Sequence variants of a minibinder against uclacyanin-3

The target is the phytocyanin domain of Arabidopsis thaliana uclacyanin-3.

Target sequence: ATFKVGDISGWTSNLDYTVWLTGKTFRVGDTLEFVYGLSHSVSVVDKAGYDNCDSSGATQNFADGDTKIDLTTVGTMHFLCPTFGHCKNGMKLAVPVLA

Starting binder, the first reference: MTILEAAKIFMKNMKKLQEKTAREVRAAKSRREKRRLIIKFNRTATKRFEDFMEKHKNASKKDRDFVEDAYVAAREAHMDTLISLV

A model of the two together, with the target as the first chain:
Amino acid sequence: ATFKVGDISGWTSNLDYTVWLTGKTFRVGDTLEFVYGLSHSVSVVDKAGYDNCDSSGATQNFADGDTKIDLTTVGTMHFLCPTFGHCKNGMKLAVPVLA
Amino acid sequence: MTILEAAKIFMKNMKKLQEKTAREVRAAKSRREKRRLIIKFNRTATKRFEDFMEKHKNASKKDRDFVEDAYVAAREAHMDTLISLV
């Protein structure tokens, strides 16, 4: 399945993504879609980067406004927006992925 | 120099960067190029401000918070202006 992160609100600095995660189960083969304006981007980070809002070690960076990321591995994937202040204000996401 | 004095210079340079970017966006011939320039501005601004705040990490929390708030407000205004040109 494809999950649009944040549903109608999309990837934005003023949404609580722990609420969006509630009631959802993510499995290998699913896809996350991030839709966002020009003030945002998507960085794929490790847990330390997620916890510290630090994208300097990001393994992938996207800024195309409509980013689709396939969930290919069991474990937790971590995402954040690197625009100053956004991650600190909650623009980050930890997605547990099941088999 | 205090973080407050340094921040005034930083904000002036950010406005110059926004003005340069605006000229480039107006001159760009495609929507894709206009968008690329604005994305580049946002990324550059973020990096420069992160470096600025690291240089002043020992300033008081009150002063750092004030400067952060001023920067965020200015960047939002700059981004709104740039986006309006697309």

All structures and binding effects are computed rather than measured, and may be mistaken.

The binder bearing F49M is predicted to outperform the reference. Position 49, in helix 2, lies against target F84 with either side chain. Binder M53 now also reaches F84, while binder R75 loses its packing against target T83. A flexible methionine may let the target's ring settle more easily against the helix. This mutant becomes the reference.

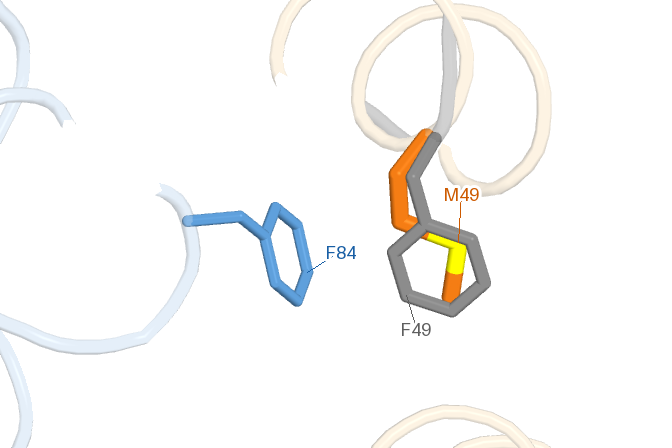
F49M beside target F84, with the old side chain in gray, the new one in orange and the target in blue. In every panel, a dashed line is a polar contact in that particular model; the description keeps to bonds found in a majority of the models.

As a variant of the reference, Y71F is a weaker predicted binder. This helix 3 ring still meets target F84 without its hydroxyl, but the surrounding contacts shift. Among the changes, binder R75 gains packing against target T83 and H86 but loses its hydrogen bond to the F84 backbone, and binder E68 no longer rests on F84. The losses may outweigh the gains, and Y71 stays.

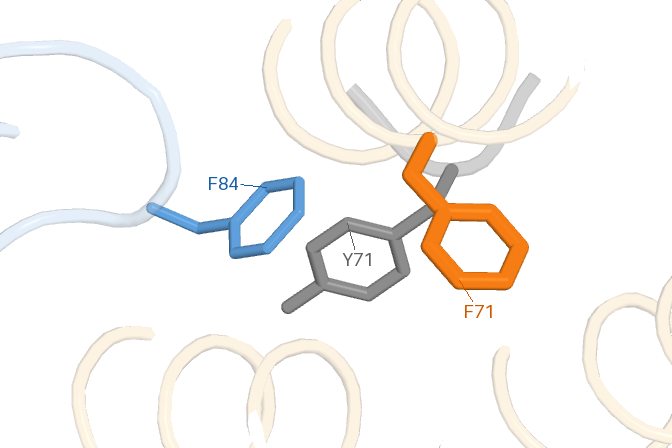
Y71F beside target F84.

The edit T46H ranks far below the reference in predicted binding. In helix 2, T46 fits against target T83 and F84 and hydrogen-bonds to the F84 backbone. With histidine, the binder cannot be placed reliably on the target. The larger ring probably does not fit this close approach, and the edit is dropped.

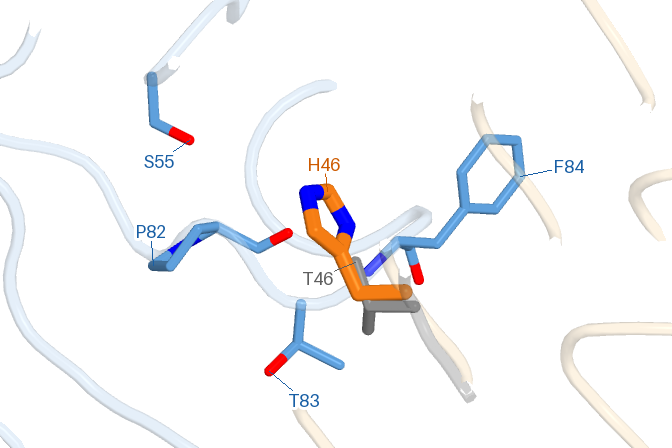
T46H with target S55, P82, T83 and F84.

The N42S variant's modelled binding falls far short of the reference. N42, a turn before T46, forms hydrogen bonds to target T83 and the backbone of target S39. The mutant yields no dependable model of the complex, plausibly because serine is too short to bridge these partners. N42 is retained.

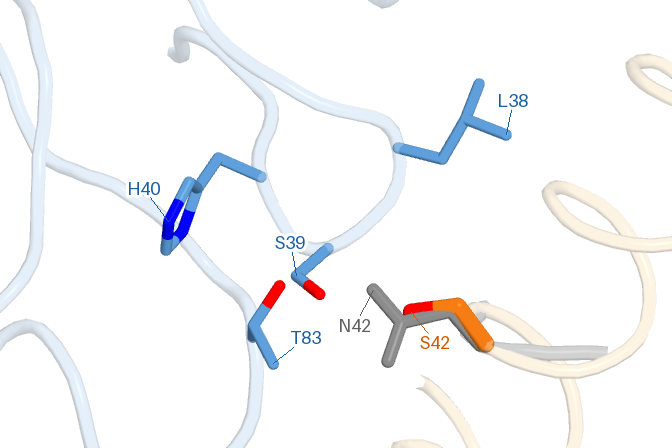
N42S with target L38, S39, H40 and T83.

The binder bearing M49V is expected to underperform the reference. Valine still contacts target F84, and binder R75 regains target T83, but binder N42 loses its packing against target S39. A short, branched side chain may follow the F84 ring less well than methionine, and it is also less favorable in a helix. M49 is kept.

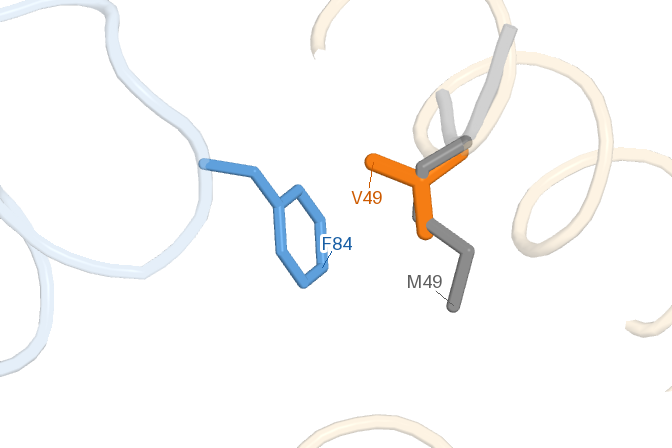
M49V beside target F84.

As a variant of the reference, R75Q is a far stronger predicted binder. The arginine, in helix 3, hydrogen-bonds to the backbone of target F84, whereas glutamine makes no lasting contact. Packing is also lost between binder N42 and target S39, and between binder M79 and target L38, so the contacts do not explain the gain. One possibility is that confining a long, charged side chain here costs more than its hydrogen bond returns. The reference is now F49M/R75Q.

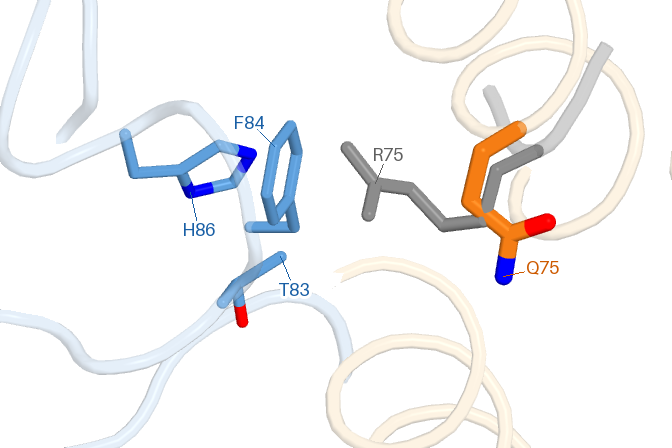
R75Q with target T83, F84 and H86.

The edit I39Y ranks below the reference in computed binding. In helix 2, I39 spans target L38 and A63, but tyrosine keeps only A63. A new contact between binder R43 and target P82 apparently does not make up for the lost aliphatic packing against L38. The edit is set aside.

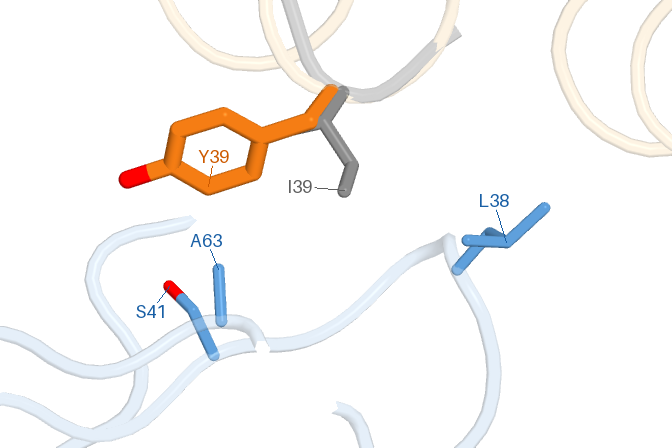
I39Y with target L38, S41 and A63.

The Y71F variant's predicted binding, now in the Q75 background, parallels the reference. Either ring lies against target F84, and binder V72 joins that contact in the mutant. The earlier penalty for this edit may therefore have depended on the arginine one turn away. The reference is unchanged.

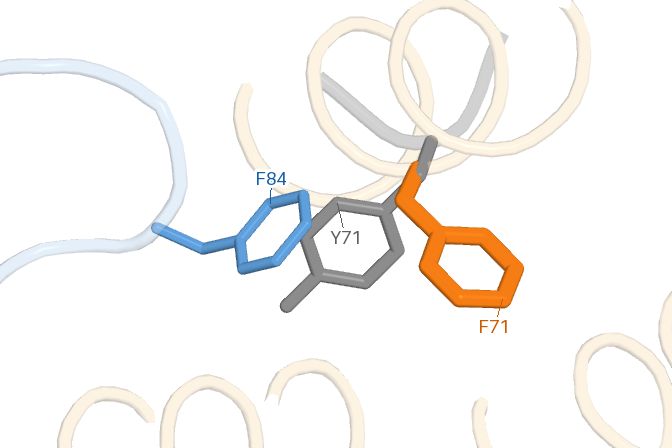
Y71F in the Q75 background, beside target F84.

The binder bearing Y71F/Q75H is predicted to outperform the reference. Binder F71 and V72 again meet target F84, and H75 grazes target T83, where glutamine had no stable partner. Binder M79 loses contact with target S39. Because Y71F alone is neutral in this background, the gain seems to require histidine, either by itself or together with F71, although so faint a contact explains little. Both edits pass into the reference.

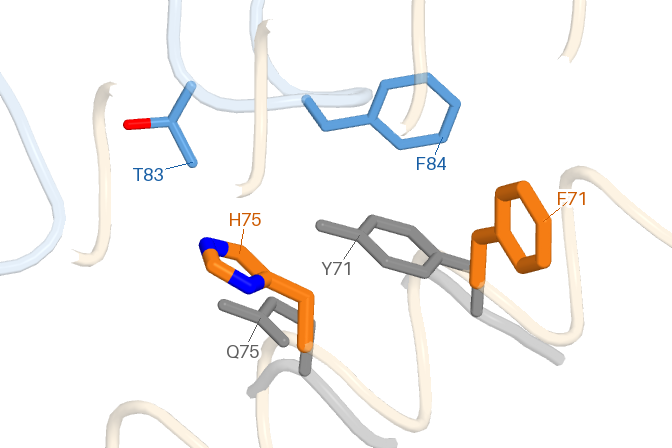
Y71F/Q75H with target T83 and F84.

As a variant of the reference, I39L/V86L is expected to bind about equally well. L39 preserves the isoleucine's contacts with target L38 and A63. At the binder's C terminus, L86 reaches target L38, which valine did not, and binder R35 gains hydrogen bonds to the backbone of target A63 and D64. These additions bring no clear benefit, and neither edit is carried forward.

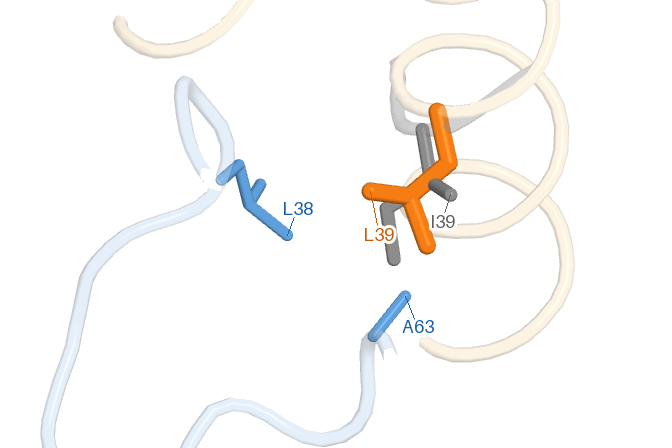
I39L with target L38 and A63.

The edit V72I roughly matches the reference in modelled binding. The larger helix 3 side chain keeps target F84 and extends to G85, while binder E68 adds packing against target K88. The site appears to have room for an extra methyl group without needing it, and V72 remains.

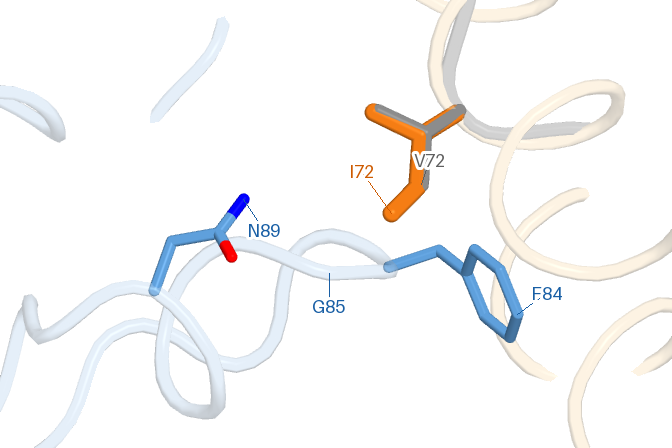
V72I with target F84, G85 and N89.

The N42F variant's predicted binding is far weaker than that of the reference. Phenylalanine cannot supply the asparagine's hydrogen bonds to target S39 and T83, and no reliable bound arrangement emerges. Taken with N42S, this suggests that the position needs both polarity and a particular length. The mutant is discarded.

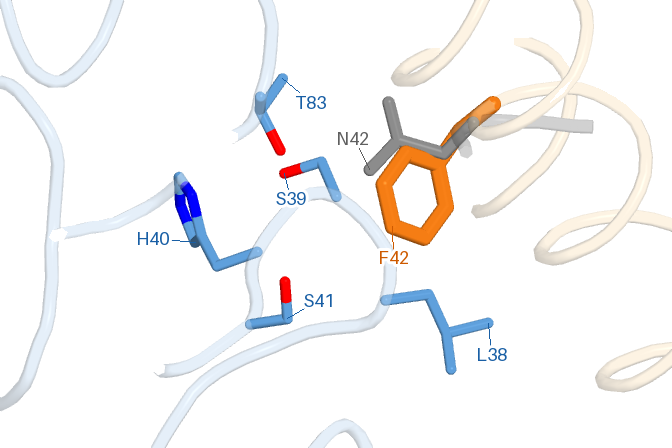
N42F with target L38, S39, H40, S41 and T83.

The binder bearing T46N/M53L is computed to underperform the reference. N46 keeps the threonine's contacts and adds a hydrogen bond to the backbone of target P82, while L53, also in helix 2, still meets target F84. However, binder N42 loses its hydrogen bond to target S39, and binder E50 loses contact with F84. The helix may sit slightly differently, but the effects of the two edits cannot be separated. Neither is kept.

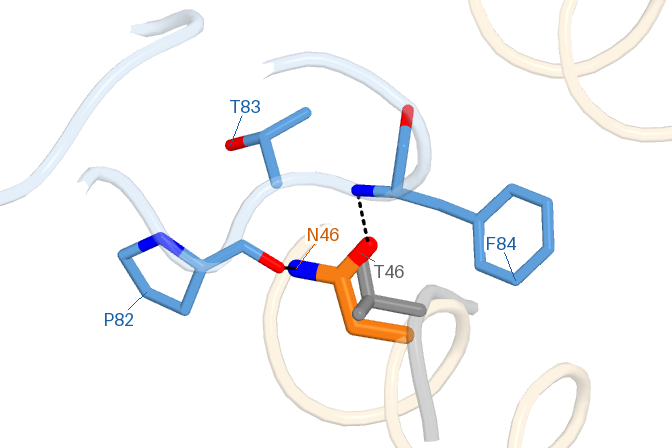
T46N with target P82, T83 and F84.

The E50D variant's expected binding is about level with the reference. E50, in helix 2, rests against target F84, which the shorter aspartate only brushes. That contact seems to contribute little, and the reference stands.

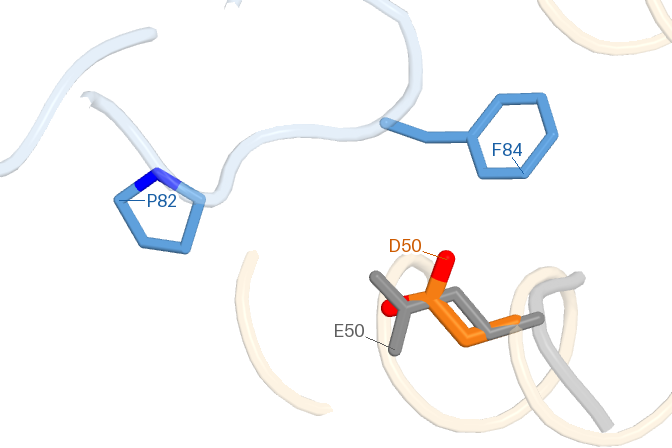
E50D with target P82 and F84.

The best design overall is F49M/Y71F/R75H relative to the starting binder, and it is predicted to bind far better than that design.

Final sequence: MTILEAAKIFMKNMKKLQEKTAREVRAAKSRREKRRLIIKFNRTATKRMEDFMEKHKNASKKDRDFVEDAFVAAHEAHMDTLISLV

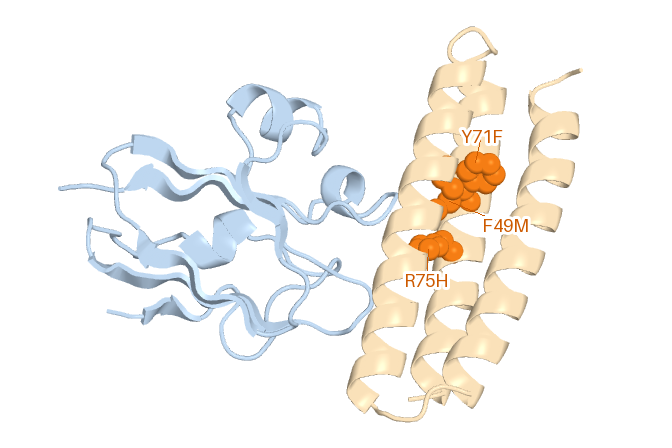
The final complex, with the target in pale blue, the binder in pale orange and the side chains that differ from the start as orange spheres.

For this target, the predictions favor a binder that surrounds F84 with mostly nonpolar side chains: M49 and M53 from helix 2, and F71 and V72 from helix 3. Methionine is preferred to phenylalanine or valine at 49, while 72 accepts valine or isoleucine. Nearby, binder E68 forms a salt bridge with target K88. A second patch, made of binder R35, I38, I39 and I83, covers target L38, and an aliphatic residue at 39 fares better there than tyrosine.

Between these patches, the predictions favor the compact polar residues N42 and T46, which hydrogen-bond to the target backbone. Serine or phenylalanine at 42 and histidine at 46 are the edits most to be avoided. At 75 they disfavor arginine despite its contacts, preferring glutamine or, better still, histidine alongside F71. Extra contacts alone do not reliably improve predicted binding.